# Editing a nanobody against a cold shock protein

The target is a CspA-family cold shock protein from Streptosporangiales: MSGEPVQGTVASWDDEAGWGVLVSPDVPGEVWAHFSAVRAEPGAFASLDPGESVLFTWEEAEQDGYAYRALDVRSAGRG

The starting binder is a nanobody: QVQLQESGGGLVQAGGSLRLSCAASGSSLIFSGMGWYRQAPGKQRELVAVIKYRSIEYADSVKGRFTISRDNAKNTVYLQMDSLRPEDTAVYYCNAIGYRPSPEEYWGQGTQVTVSS

Backbone model:
């Protein structure tokens, strides 16, 4: 179980179903991310874009064939 | 194993309100959608409301009176039922829709809602 945010990248996002995959050198595998874990501005639609830099917390959890799942995801910005 | 548990049902007078809750337990699985169905005695189960990523759908008979909402942090769906009518009397079932692999849908045991005139 991880409590500290790690930096990563959005590998994919299913914009119809509201989930995607995050990757980070600090996580030993692909991280499943649900739209409900994505921070959005009030009134904005919660989504991610492939290639986007993110900061996220994660946990070990079985989800649709993934062993890791995001708990809180926010855009890290492009700098 | 996913278990859905409904609560908040009961007896209420016409014009009153109830709020149903449904929480998933036994698994932390996150769903693509959650919703509510109902079944009155002698009738087929019918959709009441469903909430997904890009849509909320209501049965025509409840539009404007019922509101579905989702607390993803608690893996819980709610149904706020206002302006209740006797024809809303039914067992209300929670439903959850998985992404994959299976099963695709999960059902609760149901909670009785009785609206007296």
């Amino acid at each position: 179980m991880s409590g500290e945010p790690v930096q990563g990248t959005v590998a994919s996002w299913d914009d119809e179903a509201g989930w995607g995959v995050l990757v980070s050198p600090d996580v030993p595998g692909e991280v499943w991310a649900h739209f409900s874990a994505v921070r959005a501005e009030p009134g904005a639609f919660a989504s991610l874009d492939p290639g986007e830099s993110v900061l996220f917390t994660w946990e070990e959890a079985e989800q649709d064939g993934y062993a890791y799942r995001a708990l809180d995801v926010r855009s890290a910005g492009r700098g | 194993q996913v278990q859905l548990q409904e609560s908040g049902g009961g007896l209420v007078q016409a014009g009153g309100s109830l709020r149903l809750s449904c929480a998933a337990s036994g698994s932390s699985l996150i769903f693509s959608g959650m919703g509510w169905y109902r079944q009155a005695p002698g009738k087929q189960r019918e959709l009441v409301a469903v909430i997904k990523y890009r849509s909320i759908e209501y049965a025509d008979s409840v539009k404007g009176r019922f509101t579905i909402s989702r607390d993803n942090a608690k893996n819980t769906v709610y149904l706020q039922m206002d302006s209740l009518r006797p024809e809303d009397t039914a067992v209300y079932y929670c439903n959850a829709i998985g992404y994959r692999p299976s099963p695709e849908e999960y059902w609760g045991q149901g909670t009785q809602v009785t609206v007296s005139s």

The site centres on the target's aromatic residues W19, W32, H34 and F35, with D15 and F45 on one side and Q63, D64 and R69 on the other. The binder's CDR1 loop meets W32, H34 and R69, CDR2 covers the D15 side, and CDR3 reaches across W19 toward D64. Numbering is sequential along each chain and follows no antibody scheme.

All structures and binding outcomes here come from computation, not measurement. Each design is compared with the parent sequence, meaning the best one so far.

## The loops around the aromatic centre

Binder P101, in CDR3, has no steady target contact. Does binding get worse or better with P101K?

Prediction: Worse, most likely. The lysine variant has no reliable pose. Proline restricts the backbone, so it may help shape the loop.

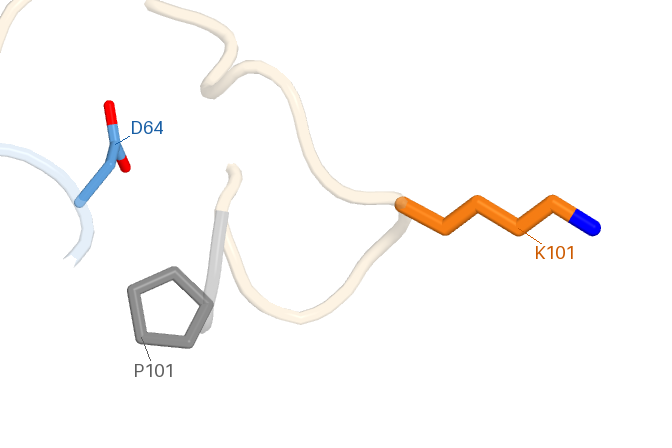
P101K near target D64, laid onto the parent's pose, with the old side chain gray, the new one orange and the target blue. Throughout, dashed lines are the polar contacts of just the one model drawn; a bond that most other predictions lack is treated as absent in the text.

In CDR2, Y53 rests against target D15, A17, G18, F35 and F45 and hydrogen-bonds to the A46 backbone. Does the Y53W variant bind more tightly than the parent sequence?

Prediction: No, less tightly. Its placement is uncertain, but tryptophan lacks tyrosine's hydroxyl and may fit this spot poorly.

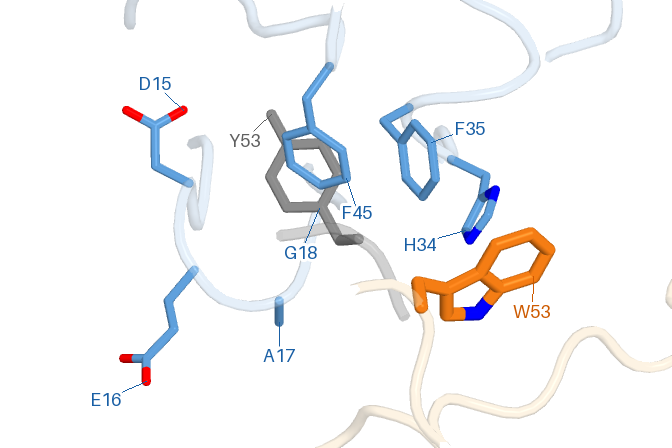
Y53W among target D15, A17, G18, F35 and F45.

Binder I30 lies against target W32, H34 and R69, its backbone bonding to Q63, while binder S102 makes no steady contact. Should we worry that I30F+S102N might wreck binding?

Prediction: No, it should enhance it, and both edits carry forward. F30 keeps the same packing partners without the Q63 bond, and N102 stays free. Binder R70 gains target F35, while S28 loses its backbone bond to target R69 and R100 its packing on target D64. A phenyl ring plausibly suits these aromatic and arginine neighbours, though neither edit is tested alone.

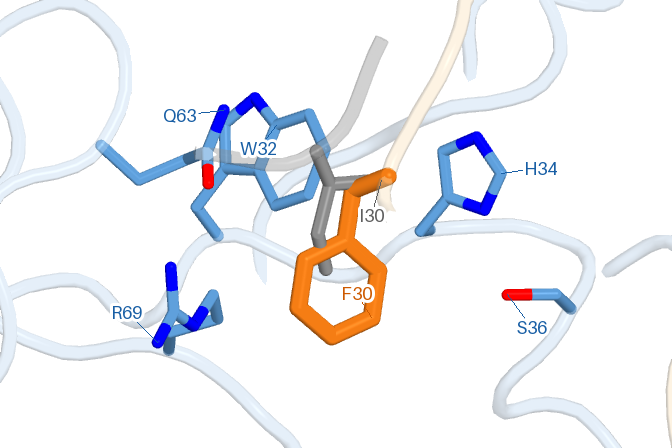
I30F beside target W32, H34, Q63 and R69.

CDR3's Y99 covers target A17, W19, W32 and H34, hydrogen-bonding to H34 and the A17 backbone. Does Y99S bring about stronger binding?

Prediction: No, binding weakens. Serine keeps the W32 contact and H34 bond but gives up A17 and W19, and hydrogen bonds shift elsewhere. In this parent, the ring's coverage seems to matter.

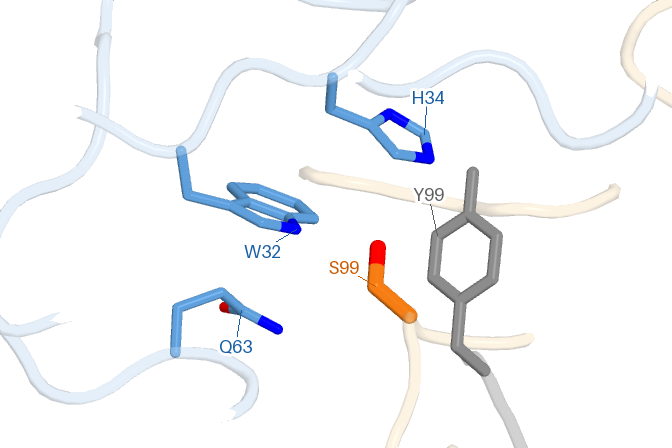
Y99S with target W32, H34 and Q63, the parent laid onto the new pose.

Binder Y53 sits between target D15 and F35, and binder Y99 spans the aromatic centre. Would binding be better or worse after Y53W+Y99P?

Prediction: Far worse, apparently. No dependable pose emerges. Y53W is already unfavorable alone, and proline may add to the cost by removing an aromatic ring and constraining CDR3.

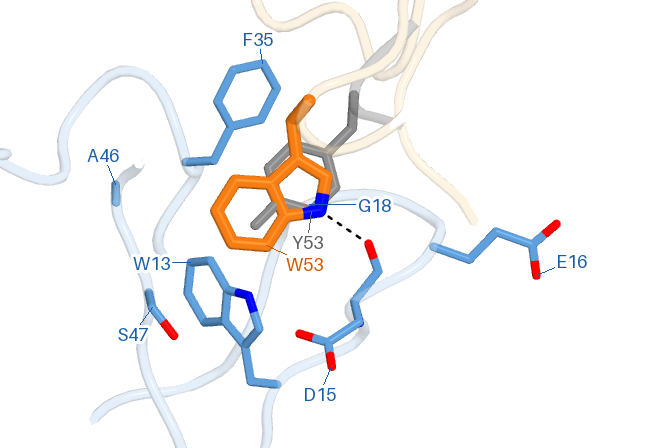
Y53W with target W13, D15, F35 and A46.

Binder F30 leans on target W32, H34 and R69. Binder R54 touches target F45 and holds D15 through a salt bridge and a bond to its backbone. Will F30L+R54T let the binder engage more strongly?

Prediction: No, far less strongly. The complex cannot be modelled with confidence. Threonine has neither arginine's reach nor its charge, a likely cost, but losing the F30 ring may contribute.

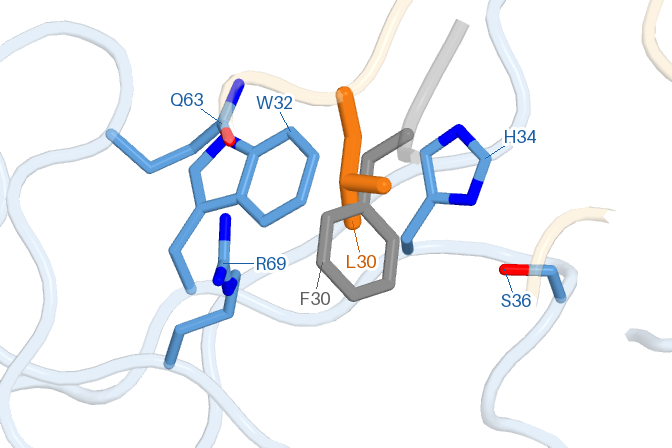
F30L beside target W32, H34 and R69.

F30W+Y53I enlarges the binder's ring on target W32, H34 and R69 and removes the one between target D15 and F35. Does binding get worse or better?

Prediction: Much worse, most likely. Without a trustworthy pose the cause is open: tryptophan may crowd its neighbours, and isoleucine's side chain cannot hydrogen-bond as tyrosine's does.

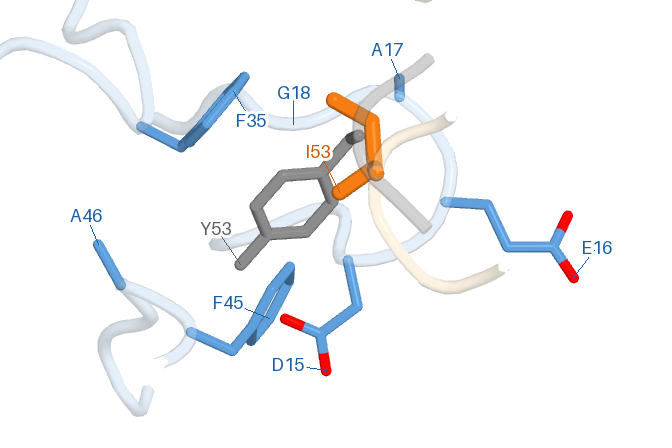
Y53I among target D15, G18, F35 and A46.

Binder S27 only grazes target R69, while Y99 bonds to target A17 and H34. Does the S27W+Y99M variant bind more tightly?

Prediction: No, far less tightly. W27 finds no steady partner, and neighbouring S28 loses its bond to target R69. M99 still covers target W19, W32 and H34 but makes neither of tyrosine's hydrogen bonds. The lost polar contacts may explain the drop.

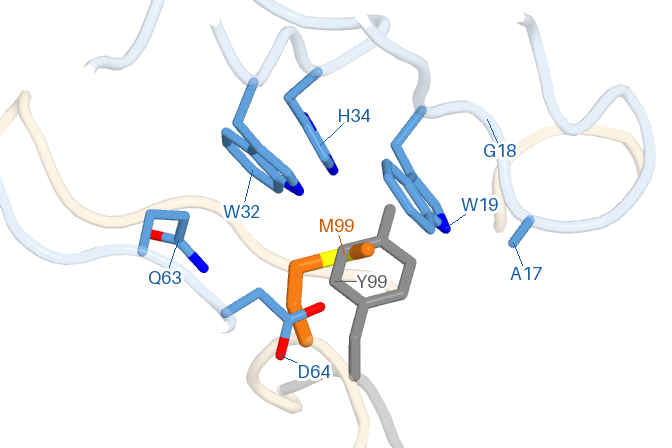
Y99M against target A17, W19, W32 and H34.

## Around target H34, Q63 and D64

The binder's S32, in CDR1, has no lasting contact with the target. Should we worry that S32D might wreck binding?

Prediction: No, it should improve it, and S32D joins the parent sequence. D32 hydrogen-bonds to target H34, probably because a carboxylate reaches farther than serine and pairs well with a histidine NH. Other bonds rearrange: binder S28 gains target E59, and the binder's F31 backbone switches from target H34 to S36.

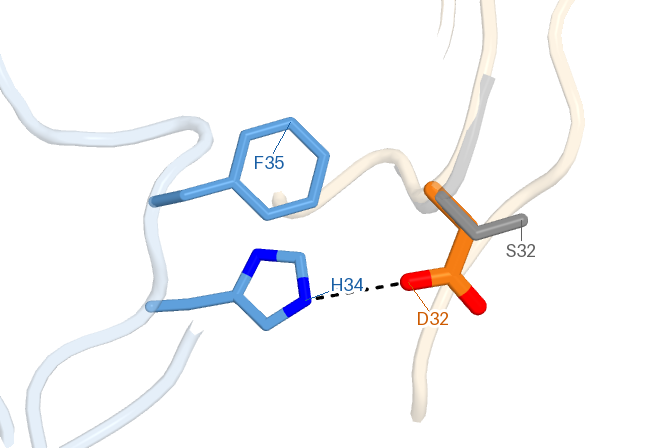
S32D near target H34 and F35, the parent laid onto the new pose.

Binder Y99 now touches target W32 and H34 and hydrogen-bonds to D64. Binder R100 forms a salt bridge with D64, and its backbone bonds to target Q63. Does Y99F+R100I bring about stronger binding?

Prediction: No, binding weakens sharply. F99 lies on target W19, W32 and H34, while I100 hardly reaches Q63 or D64. Stripping both polar partners from D64 is the likely problem.

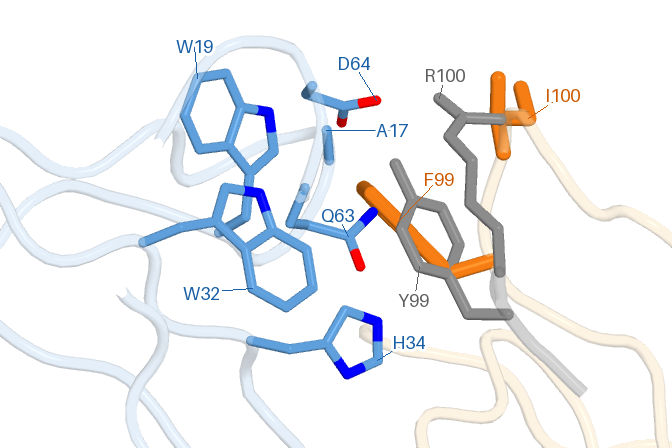
Y99F+R100I with target W19, W32, H34, Q63 and D64.

In this parent, binder P101 brushes target Q63 and R69. Would binding be better or worse after P101K here?

Prediction: Worse, apparently. Lysine gains no steady contact, and adjacent R100 loses its backbone bond to target Q63 and its packing on D64. This suggests that proline positions its neighbour.

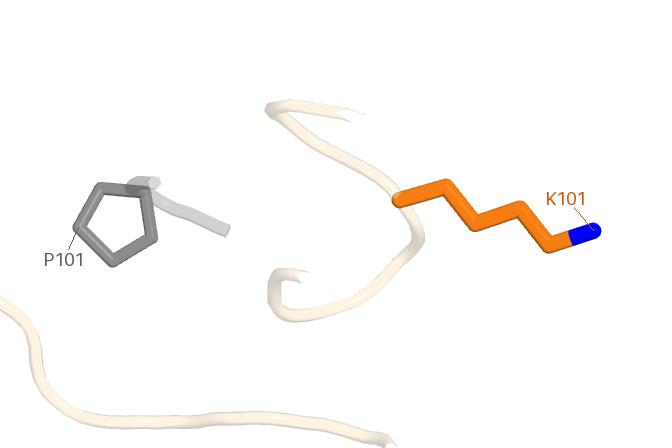
P101K, the parent laid onto the new pose, with no target residue close enough to draw.

Binder F31 bonds to target S36 through its backbone. Will F31E let the binder engage more strongly?

Prediction: No, less strongly. That bond survives, but binder S28 loses its bonds to target E59 and R69. A second negative charge beside the binder's D32, or the missing ring, may unsettle CDR1.

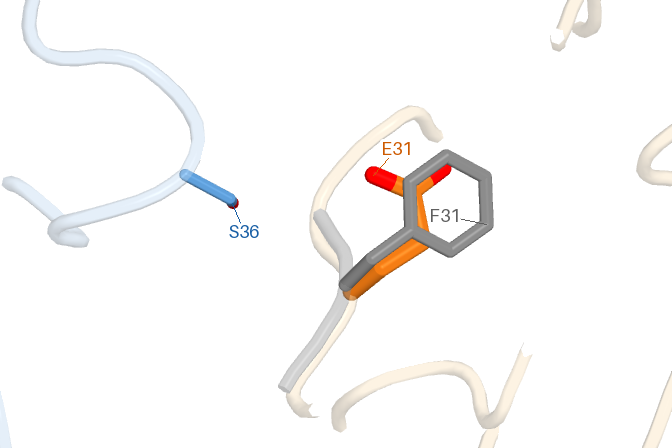
F31E beside target S36.

Binder S55 skims target F45, and Y99 contacts target W32, H34 and D64. Does binding get worse or better with S55T+Y99S?

Prediction: Better, most likely, and both edits are kept. T55 has no steady contact, while S99 touches target W32 and hydrogen-bonds to Q63. Binder R100 gains target W19, R70 returns to target F35, and R54 regains its bond to the target's D15 backbone. Serine may leave room for R100. Since Y99S alone hurts an earlier parent, the gain could depend on S32D, S55T or both.

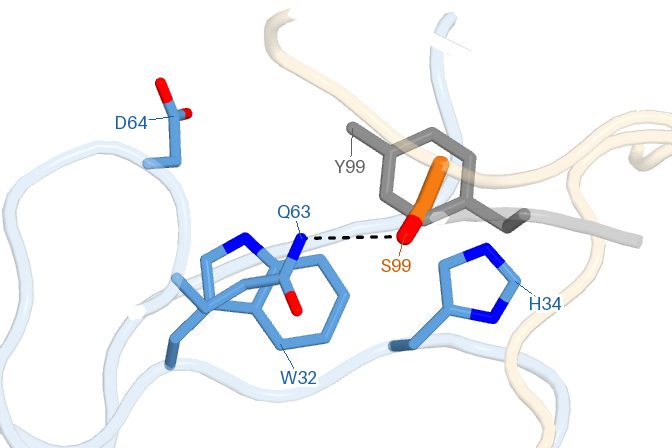
Y99S among target W32, H34, Q63 and D64.

## The flanks: target W19, D64 and D15

Binder F31 lightly touches target H34, F35 and S36. Binder R100 lies on target W19, pairs with D64 and bonds to Q63. Does the F31Y+R100A variant bind more tightly?

Prediction: No, far less tightly. Y31 remains peripheral, and A100 keeps only a faint contact with D64. The contacts point to the lost arginine, although the edits are not separated.

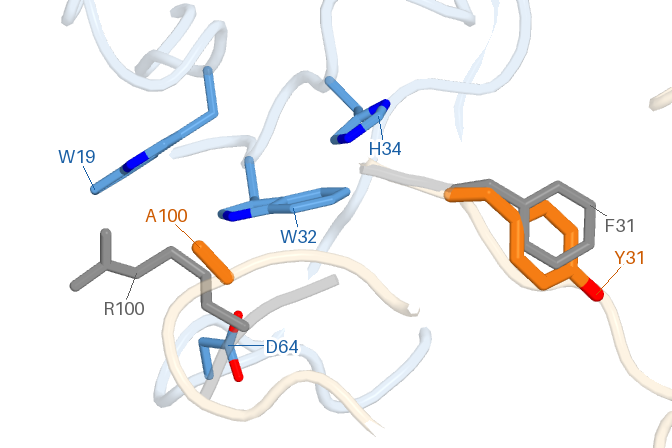
F31Y+R100A with target W19, W32, H34 and D64.

Binder P101 now rests against target D64. Should we worry that P101N might wreck binding?

Prediction: Yes, binding is expected to worsen. Asparagine makes no steady contact, and binder R100 loses its packing on target W19 and D64 and its Q63 bond. As with lysine, a looser backbone may be responsible.

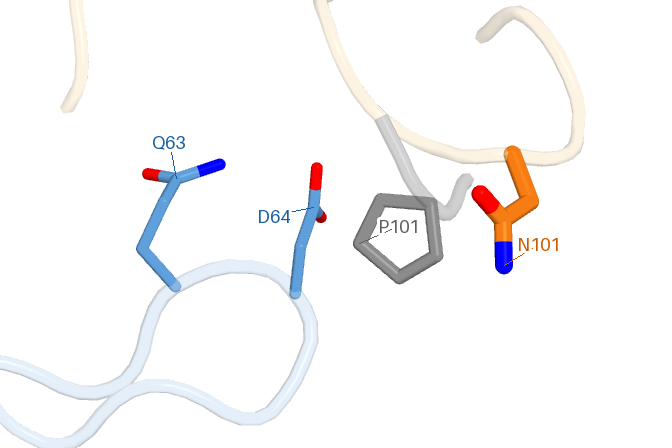
P101N near target Q63 and D64.

R100T alone replaces the binder arginine that meets target W19, Q63 and D64. Does it bring about stronger binding?

Prediction: No, binding weakens. Threonine merely grazes Q63 and D64. It has no charge for the salt bridge and seems too short to lie along W19.

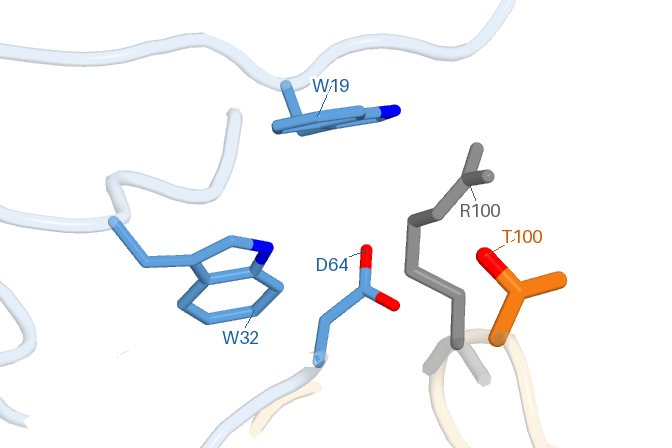
R100T with target W19, W32 and D64.

F30I+R100P restores the binder's original residue against target W32, H34 and R69 and swaps out the arginine on target W19 and D64. Would binding be better or worse?

Prediction: Far worse, apparently. I30 keeps the same partners, but P100 retains only the backbone bond to target Q63, and binder S99 moves its bond from Q63 to H34. Losing either the salt bridge or the ring could contribute.

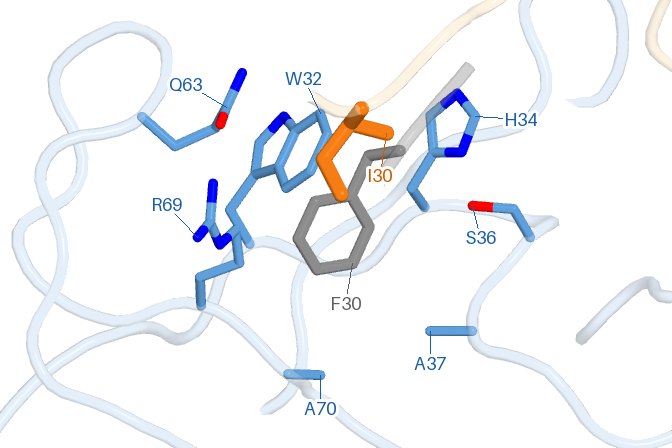
F30I beside target W32, H34, Q63 and R69.

Binder S28 is just within reach of target R69, while R54 pairs with target D15 and touches F45. Will S28L+R54Y let the binder engage more strongly?

Prediction: No, far less strongly. No convincing pose is found. Tyrosine, like threonine earlier, cannot form the D15 salt bridge, though leucine's share of the loss is unknown.

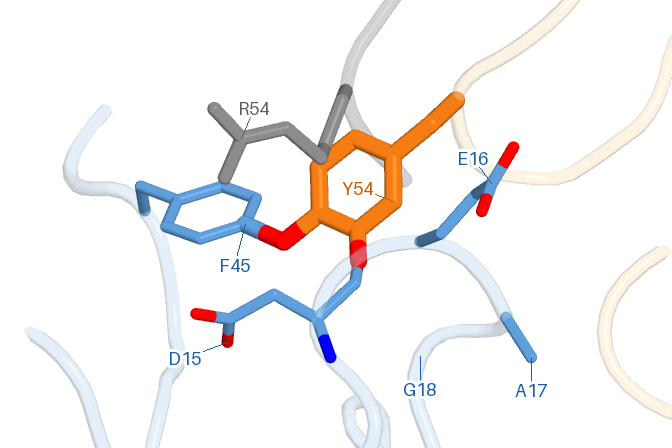
R54Y near target D15, E16 and F45.

R100H puts a histidine where the binder's arginine contacts target W19, Q63 and D64. Does binding get worse or better?

Prediction: Worse, most likely. Histidine loses W19 and scarcely meets Q63 or D64. Shorter and mostly uncharged at neutral pH, it appears unable to stand in for arginine.

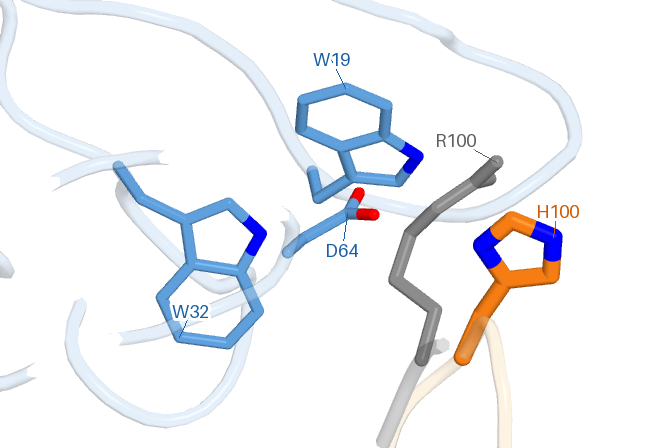
R100H with target W19, W32 and D64.

## The whole interface

The best design carries I30F+S32D+S55T+Y99S+S102N and is predicted to bind far better than the start, with a confidently modelled interface: QVQLQESGGGLVQAGGSLRLSCAASGSSLFFDGMGWYRQAPGKQRELVAVIKYRTIEYADSVKGRFTISRDNAKNTVYLQMDSLRPEDTAVYYCNAIGSRPNPEEYWGQGTQVTVSS

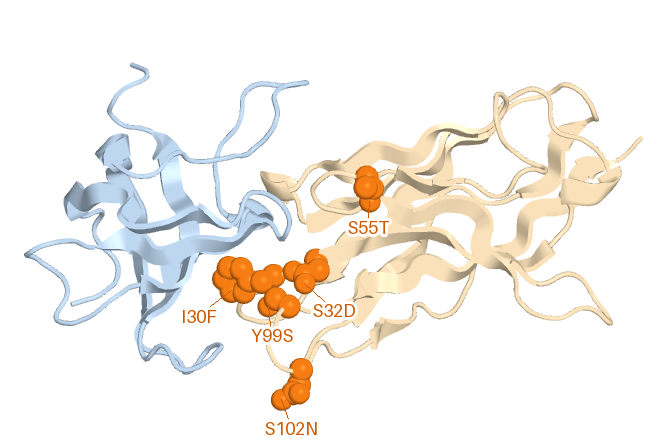
The final complex, with the target pale blue, the binder pale orange and side chains that differ from the start as orange spheres.

The predictions favor aromatic packing supported by well-placed charges. In CDR1, that means phenylalanine at 30 against target W32, H34 and R69, and aspartate at 32 bonding to H34. In CDR2, it means tyrosine at 53 between target D15 and F35, and arginine at 54 pairing with D15. The evidence for positions 30 and 54 comes only from paired edits.

In CDR3, they favor arginine at 100, which reaches both target W19 and D64, with proline at 101 apparently holding it in place. Position 99 depends on context: tyrosine does better early, while serine works alongside binder D32 and T55.

The edits to avoid, by these predictions, are those that remove either arginine from its target aspartate, enlarge Y53 to tryptophan, put glutamate at 31 or replace P101.